Side-chain preferences of a nanobody against a bacterial AraC/XylS-type domain

The target is a bacterial protein containing an AraC/XylS-type helix-turn-helix domain, a fold known for binding DNA. Its sequence, which may cover only that domain, is: MLLSKSGDTLFNLADQEGRYGRIAAVLQEIHTNYSSTLNVADLANAANMSVSSFHTAFRNVTLESPIQYIKKVRLNKGRELICFQGKRVNEAADMVGYSSAAQFSREFKRQFNLAPKDAAHQAA

The starting binder is a nanobody with the sequence: QVQLVESGGGLVQAGGSLRLSCAASRSSSRLYEMGWYRQAPGKQRELVADIITDGSTRYADSVKGRFTIARDNAKNTAYLQMNSLKPEDTAVYYCNAEDANRINEELWGQGTQVTVSS

Predicted complex (target, then binder):
Amino acid sequence: MLLSKSGDTLFNLADQEGRYGRIAAVLQEIHTNYSSTLNVADLANAANMSVSSFHTAFRNVTLESPIQYIKKVRLNKGRELICFQGKRVNEAADMVGYSSAAQFSREFKRQFNLAPKDAAHQAA
Amino acid sequence: QVQLVESGGGLVQAGGSLRLSCAASRSSSRLYEMGWYRQAPGKQRELVADIITDGSTRYADSVKGRFTIARDNAKNTAYLQMNSLKPEDTAVYYCNAEDANRINEELWGQGTQVTVSS
Repeated sequence: MLLSKSGDTLFNLADQEGRYGRIAAVLQEIHTNYSSTLNVADLANAANMSVSSFHTAFRNVTLESPIQYIKKVRLNKGRELICFQGKRVNEAADMVGYSSAAQFSREFKRQFNLAPKDAAHQAA
Repeated sequence: QVQLVESGGGLVQAGGSLRLSCAASRSSSRLYEMGWYRQAPGKQRELVADIITDGSTRYADSVKGRFTIARDNAKNTAYLQMNSLKPEDTAVYYCNAEDANRINEELWGQGTQVTVSS
């Protein structure tokens, strides 16, 4: 198990667990600060990784790219604001970190197959 | 600083074809989404087609079956093949993109005119 090839395998597993833990910390940061300006280079630095390594590790853990993941978090929170807190579409977009309500609405429809105003009407 | 440069617009007779290209002038990073929007005089800008990194595409209903979007990731270039053009396709066509590393920051080209004559 700890022969040279087995030893390399154990070190690779330990390194992967360390990278998993660093990605998990970044996920917690995303869920806490999803509405702030997020930059992948800053997230990679927080994970002590290059941007390229960060993209790979992030996809390995989440099965999504960082941008896809962040957009899902923001859009899910936007739907909650609209459907359960009665926020207007432009207010929800701003509150979840979109500077463009038009971009928010397009991406919301892509994610939920409903425009934000239609989602508000279906809430009950 | 990335700029999007459109080309391939022009005047074409109804039933004809055009191929639009959109190239990133400085290919330093990953583009998550590339797409085409159009705006006719007096109308709002509307999505024509887009494509994201996983290969997923979307088309406006009015162009589905006639237009095809593709991308070349090595060149950071998107292409819009427009077949069976109609006068109602006349518009300024804008390239749009989003950098995978700069979340929710859209890039826009200057636009290229497409005119379809009867």

The site on the target is mostly helical. At one end, Leu38, Val40, Pro66, Ile67 and Ile70 form a nonpolar surface, with His55 and Lys71 nearby. The other end is polar and carries Gln103, Arg106, Glu107 and Arg110. Numbering is sequential along each chain and follows no antibody scheme. All structures and outcomes come from comparing computed predictions, and none is measured.

The first design combines Y32F in CDR1 with A100I and N104E in CDR3. The binder's Tyr32 lies against target Ile67, Gln68 and Lys71, its Ala100 grazes target Val40 and Ile67, and its Asn104 hydrogen-bonds to target Lys71 and rests on target Tyr98. The combination is computed to be unfavorable relative to the start. The nanobody has no reliable placement, so the contacts cannot single out a cause.

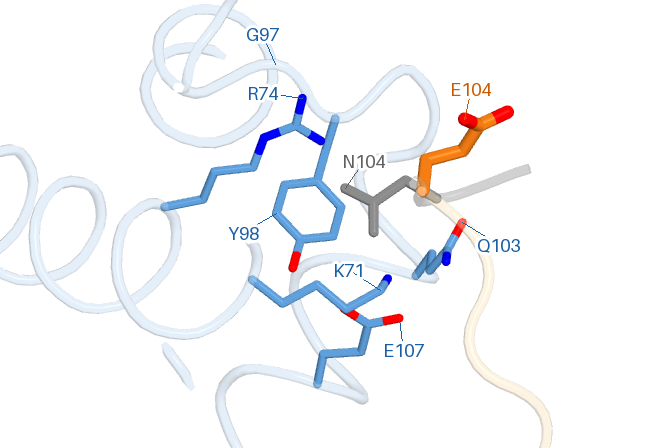
N104E near target Lys71 and Tyr98, with the old side chain in gray, the new one in orange and target residues in blue. In every panel, a dashed line is a polar contact in that particular model; only those that persist from model to model count as bonds in the text.

D99Y, I103L and N104T all fall in CDR3. Binder Asp99 only brushes target Ile67, Ile103 sits against target Ile67 and Ile70, and Asn104 bonds to target Lys71. This design is computed to be strongly unfavorable and has no dependable pose. A reshaped loop may fit the nonpolar surface poorly.

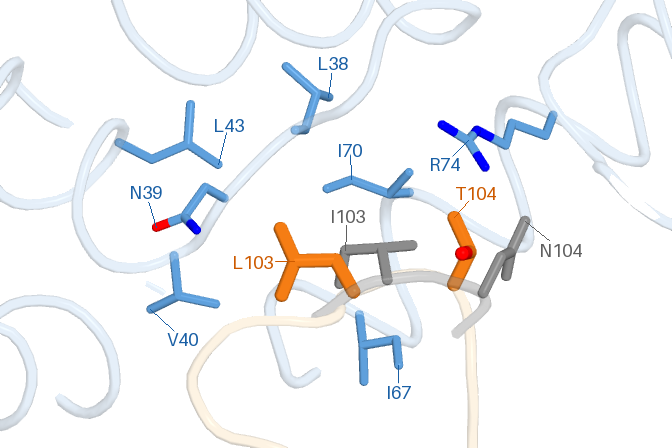
I103L and N104T beside target Leu38, Ile67 and Ile70.

E33Y replaces a CDR1 glutamate that forms a salt bridge with target Arg110 but also lies near the like-charged target Glu107. Against the start, it is computed to be unfavorable. The nanobody adopts a different pose, with Tyr33 only skimming target His55, Arg59 and Gln68. In this background, the salt bridge may help to orient the binder.

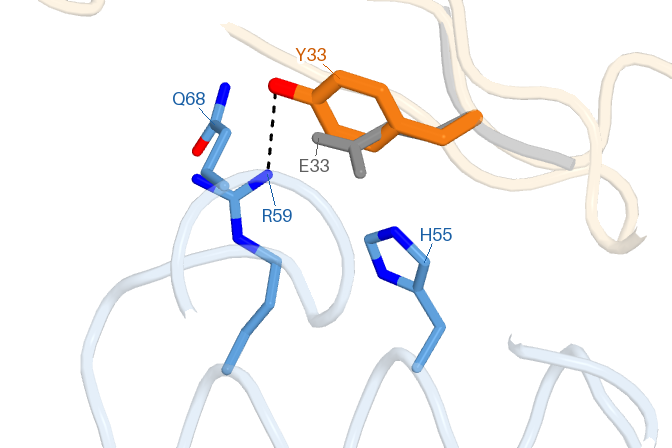
E33Y with target His55, Arg59 and Gln68, the old binder overlaid on the new pose.

I103T alters only the binder isoleucine that contacts target Ile67 and Ile70. The computed effect is strongly unfavorable, and no trustworthy pose remains. Threonine keeps the branched shape but is smaller and polar, which suggests that this patch needs hydrophobic bulk.

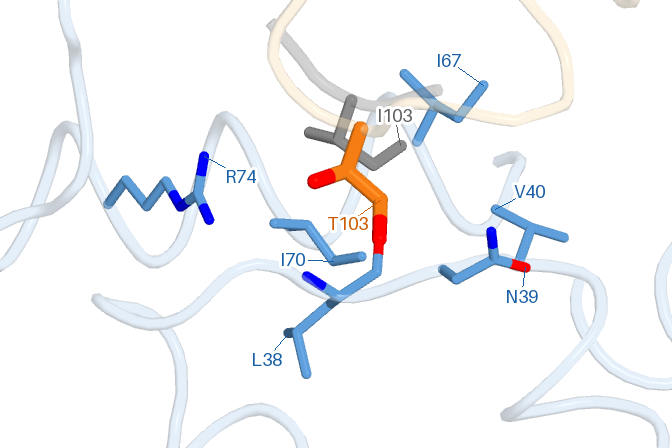
I103T among target Val40, Ile67 and Ile70.

Another design joins E33D, R102N and I103V. In the binder, Glu33 pairs with target Arg110, Arg102 lightly touches target Asn39, and Ile103 covers target Ile67 and Ile70. Together the substitutions are computed to be strongly unfavorable, leaving the placement uncertain. Shorter side chains may fail to reach their partners, although their separate effects are unknown.

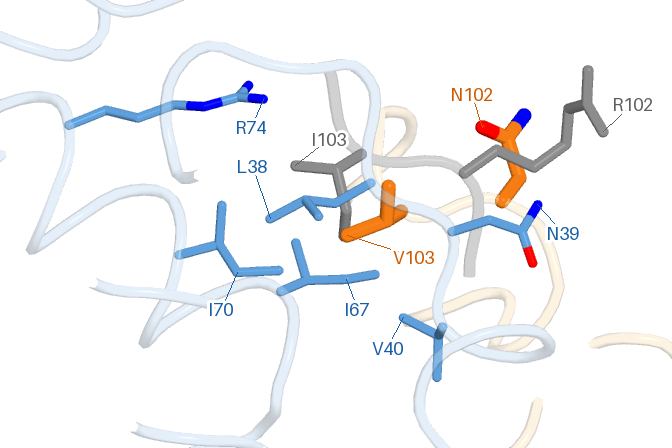
I103V and R102N near target Asn39, Ile67 and Ile70.

N101D changes a CDR3 asparagine that rests on target Val40, shares a backbone hydrogen bond with it, and also bonds to target His55. The substitution is computed to be favorable and is carried forward in the best design so far. Asp101 keeps the same contacts, so they alone do not explain the gain. Plausibly, a carboxylate of nearly the same shape is a better partner for the histidine.

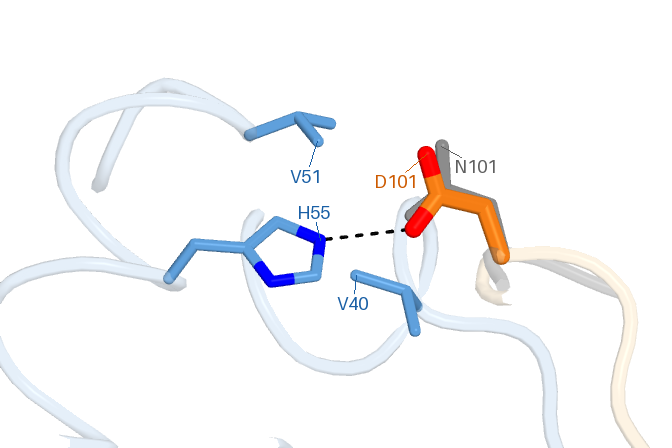
N101D with target Val40, Val51 and His55.

On this background come R30Y, Y32H and E98F. Binder Arg30 leans on target His55, and Tyr32 on target Ile67, Gln68 and Lys71. Binder Glu98, near target Glu107, touches target Ile67, pairs with target Lys71 and bonds to target Gln103. The set is computed to be strongly unfavorable, with no reliable pose. Removing the lysine's acidic partner is one possible cause.

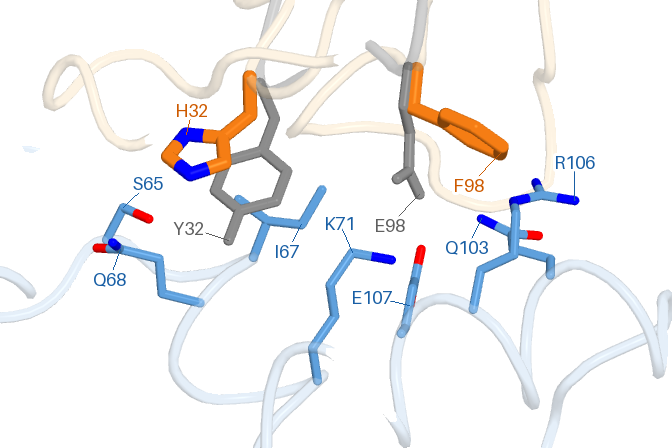
Y32H and E98F overlaid on the earlier pose, near target Ile67, Lys71 and Gln103.

Y32F, E33V and I103P replace the same tyrosine, the glutamate near target Glu107, and the isoleucine now touching target Leu38, Ile67 and Ile70. Their computed effect is strongly unfavorable. In an altered pose, Phe32 meets target Val51 and His55, Val33 grazes that histidine, and Pro103 lies on target Asn39. Losing their cover of the surface around target Ile67 may account for the result.

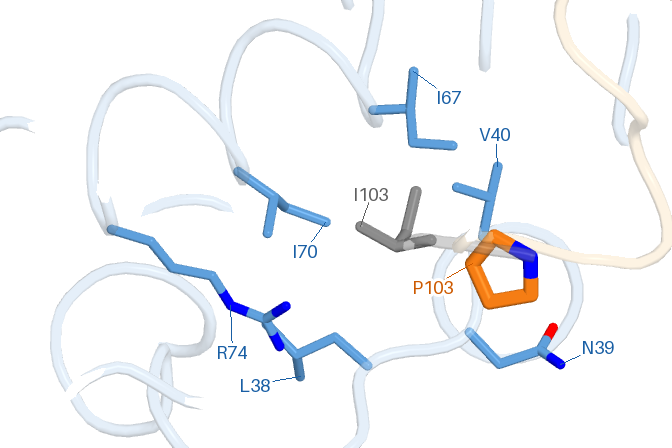
I103P with target Leu38, Asn39, Ile67 and Ile70.

E106Q neutralizes a CDR3 glutamate that contacts target Gln103 and forms a salt bridge with target Arg106. The change is computed to be about neutral and is not retained. The glutamine only brushes target Gln103, so the salt bridge appears dispensable, perhaps because water competes for both charges.

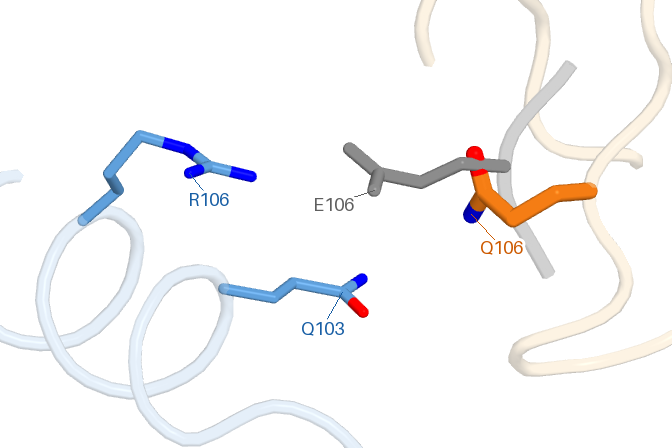
E106Q beside target Gln103 and Arg106.

In CDR2, D50E lengthens an acid paired with target Arg110. This makes essentially no computed difference, and binder Asp50 stays. The glutamate pairs with target Arg106 instead, apparently trading one salt bridge for a comparable one.

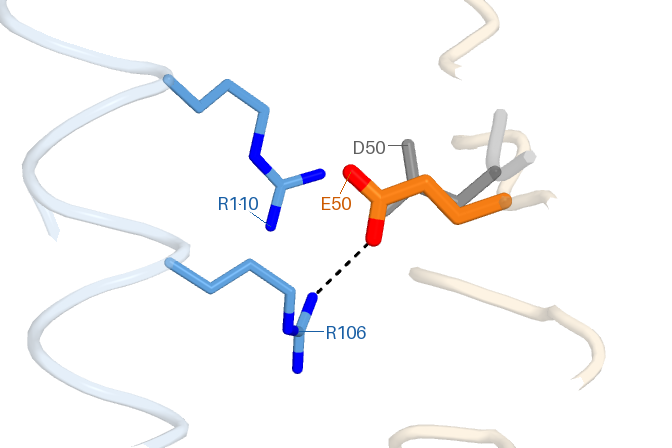
D50E with target Arg106 and Arg110.

R30K, D54K and D99N affect the binder arginine on target His55 and the aspartates that graze target Gln68 and Ile67, respectively. The design is computed to be strongly unfavorable and cannot be placed with confidence. Its more positive charge may suit this basic site poorly, or the aspartates may support the binder's own loops.

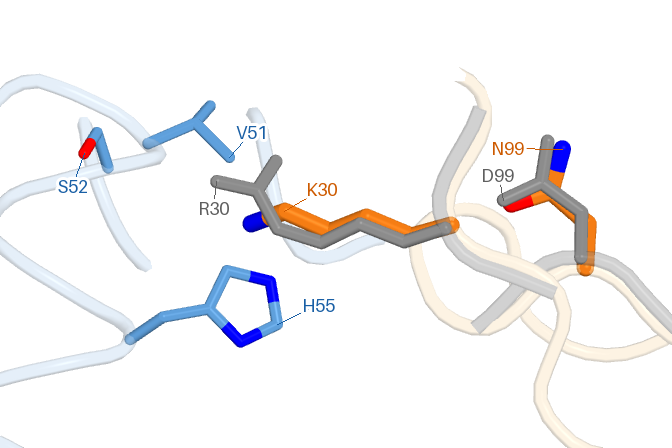
R30K and D99N overlaid on the earlier pose, with target Val51, Ser52 and His55.

R58W, D101M and R102V span CDR2 and CDR3. Binder Arg58 bonds to the backbone of target Arg106 and lies on target Arg110, close to both positive charges. Binder Asp101 engages target Val40 and His55, while Arg102 skims target Asn39. The computed outcome is strongly unfavorable, without a dependable pose. Loss of the aspartate's bond to the histidine may contribute.

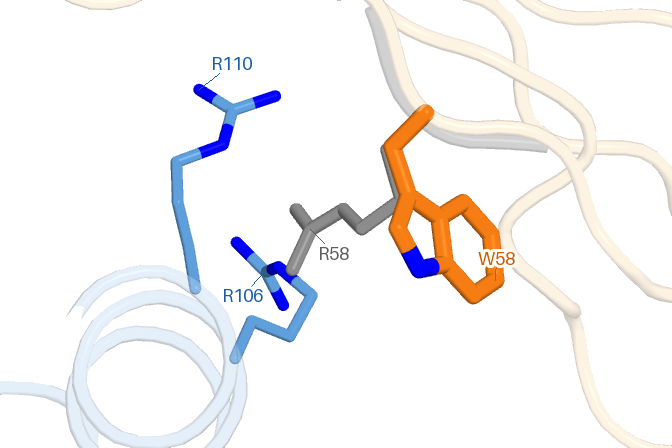
R58W overlaid on the earlier pose, beside target Arg106 and Arg110.

N104G removes the binder side chain that bonds to target Lys71 and rests on target Tyr98. It is computed to be roughly neutral, leaving the best design so far unchanged. Gly104 merely grazes target Gln103, but binder Ile103 gains a backbone hydrogen bond with target Leu38. Glycine's flexibility may let the loop recover what the side chain supplied.

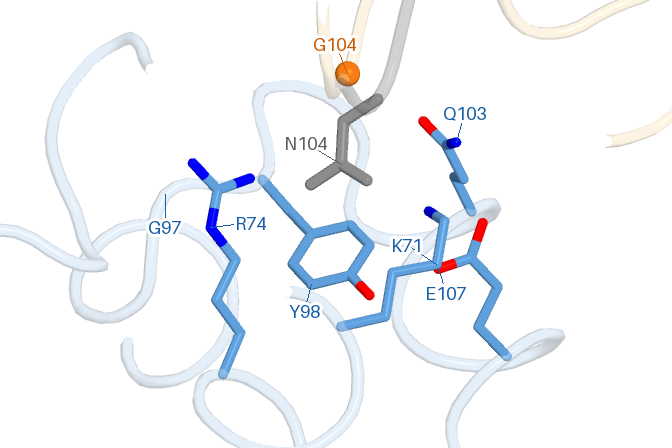
N104G near target Lys71, Tyr98 and Gln103.

I52W, D101W and N104Q each enlarge a binder residue. Ile52 scarcely reaches target Arg110, Asp101 holds target Val40 and His55, and Asn104 contacts target Lys71 and Tyr98. These substitutions are computed to be strongly unfavorable, and no reliable complex emerges. Crowding at binder position 101 is a plausible but unproven reason.

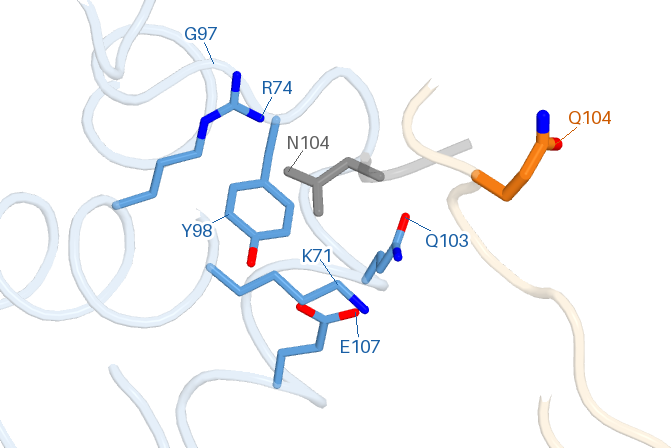
N104Q with target Lys71, Arg74 and Tyr98.

R58Y, E98D and D101T replace the binder arginine beside target Arg106 and Arg110, the glutamate paired with target Lys71, and the aspartate bonded to target His55. The result is computed to be strongly unfavorable, with the pose unresolved. Even modest changes to these acids may spoil their reach, though the tyrosine could also be responsible.

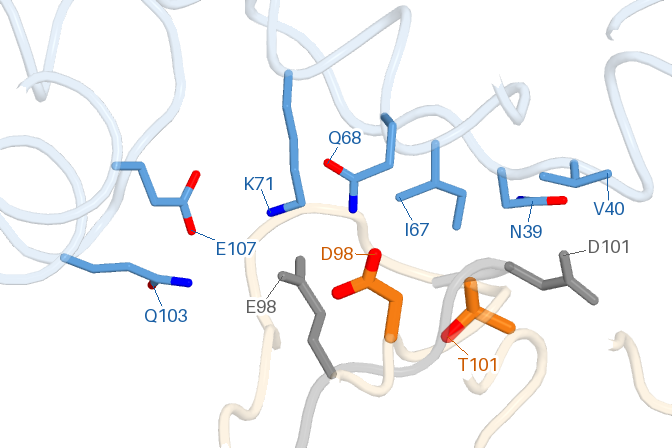
E98D and D101T near target Val40, Ile67 and Lys71.

S56D is next combined with N104G and E106Q. Binder Ser56, in CDR2, has no consistent contact, whereas binder Asn104 meets target Lys71 and Tyr98, and binder Glu106 meets target Gln103 and Arg106. Computed to be favorable, this becomes the best design so far, and all three substitutions are kept. Asp56 forms a salt bridge with target Arg110, Gly104 makes no steady contact, and Gln106 brushes target Gln103. Binder Arg58 also settles against target Arg106. Since the other two substitutions are neutral alone, the added acid is the likeliest source of the gain, although they may act together.

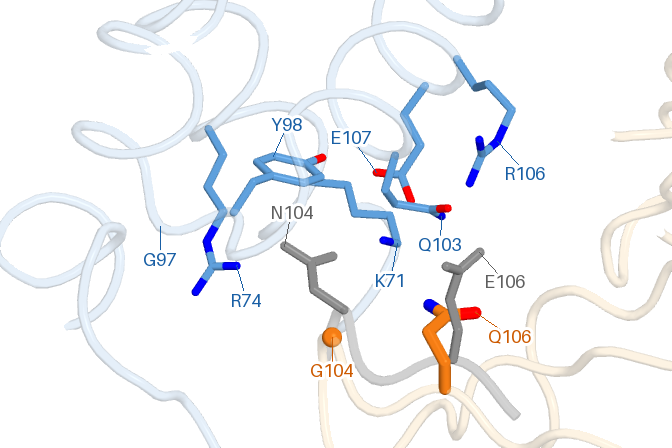
N104G and E106Q with target Lys71, Gln103 and Arg106.

R30K, Y32W and D54R change the binder arginine on target His55, the tyrosine on target Ile67, Gln68 and Lys71, and the aspartate grazing target Gln68. The design is computed to be strongly unfavorable. Lys30 and Trp32 keep the old partners, and Arg54 finds no steady one. Binder Glu98 gains a bond to target Gln103, while framework Tyr37 loses its packing against target Arg106. These small shifts hardly explain so large a loss, but the charge reversal may be costly at a basic site.

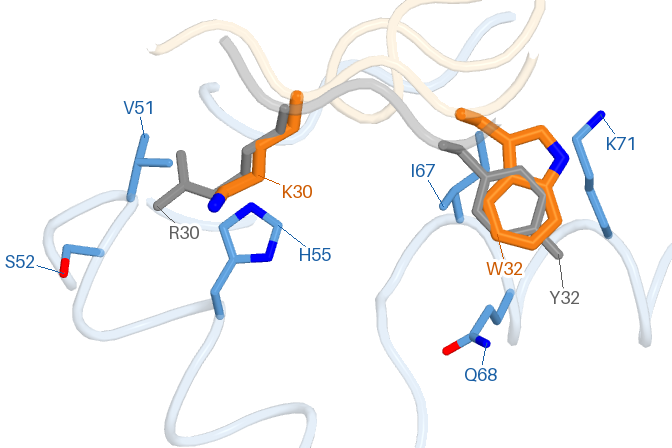
Y32W and R30K with target His55, Ile67, Gln68 and Lys71.

E33Y, I52Y and R58F introduce aromatic rings. Binder Glu33 pairs with target Arg110 near target Glu107, Ile52 grazes target Arg110, and Arg58 lies against target Arg106 and Arg110. The combination is computed to be favorable and is kept. Tyr33 rests on target Gln103, and Phe58 on target Arg106. Tyr52 hydrogen-bonds to target Gln103 and Glu107 and lies against both arginines. Binder Asp50 gains a salt bridge with target Arg106, Tyr37 switches from that arginine to target Gln103, and Arg30 leaves target His55. Rings suit the flat, positive ends of arginines, and removing like-charge pairs probably helps. E33Y alone is unfavorable in the starting design, so its effect may depend on its neighbors, and no single substitution can be credited.

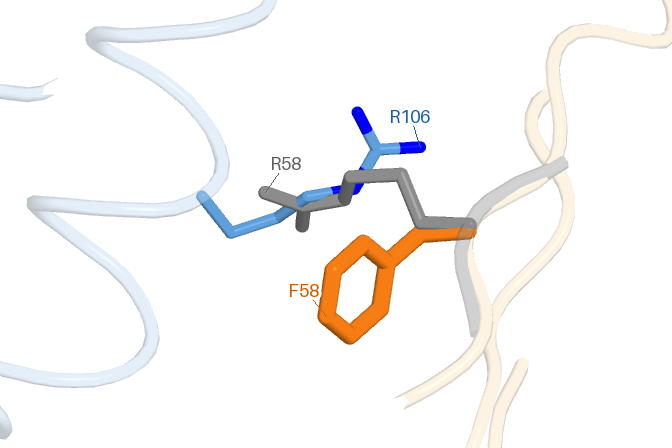
R58F beside target Arg106, the old binder overlaid on the new pose.

This last design is the best overall and is computed to be far more favorable than the start. It carries E33Y, I52Y, S56D, R58F, N101D, N104G and E106Q, giving the sequence: QVQLVESGGGLVQAGGSLRLSCAASRSSSRLYYMGWYRQAPGKQRELVADIYTDGDTFYADSVKGRFTIARDNAKNTAYLQMNSLKPEDTAVYYCNAEDADRIGEQLWGQGTQVTVSS

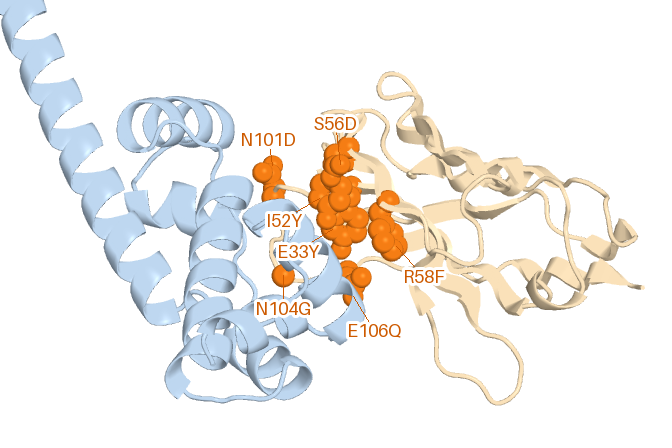
The final complex, with the target in pale blue, the binder in pale orange and side chains that differ from the start as orange spheres.

At the nonpolar end of the site, the predictions favor a closely fitted CDR3. Binder position 103 prefers isoleucine against target Pro66, Ile67 and Ile70, with its backbone bonded to target Leu38. Position 101 prefers a short acid beside target Val40 and His55. Binder Tyr32 and Glu98 cover target Ile67 and engage target Lys71, and both seem worth preserving, although they are changed only in combinations.

At the polar end, the predictions favor aromatic rings at binder positions 33, 52 and 58, taken together, facing target Gln103 and the arginines. Acids at binder positions 50, 54 and 56 supply salt bridges to target Arg106 and Arg110, while binder positions 104 and 106 tolerate glycine and glutamine. The clearest thing to avoid is a small polar residue at binder position 103. With less certainty, the predictions also argue against bulk at 101, a positive charge at 54, and removing the acid at 33 without accompanying changes in CDR2.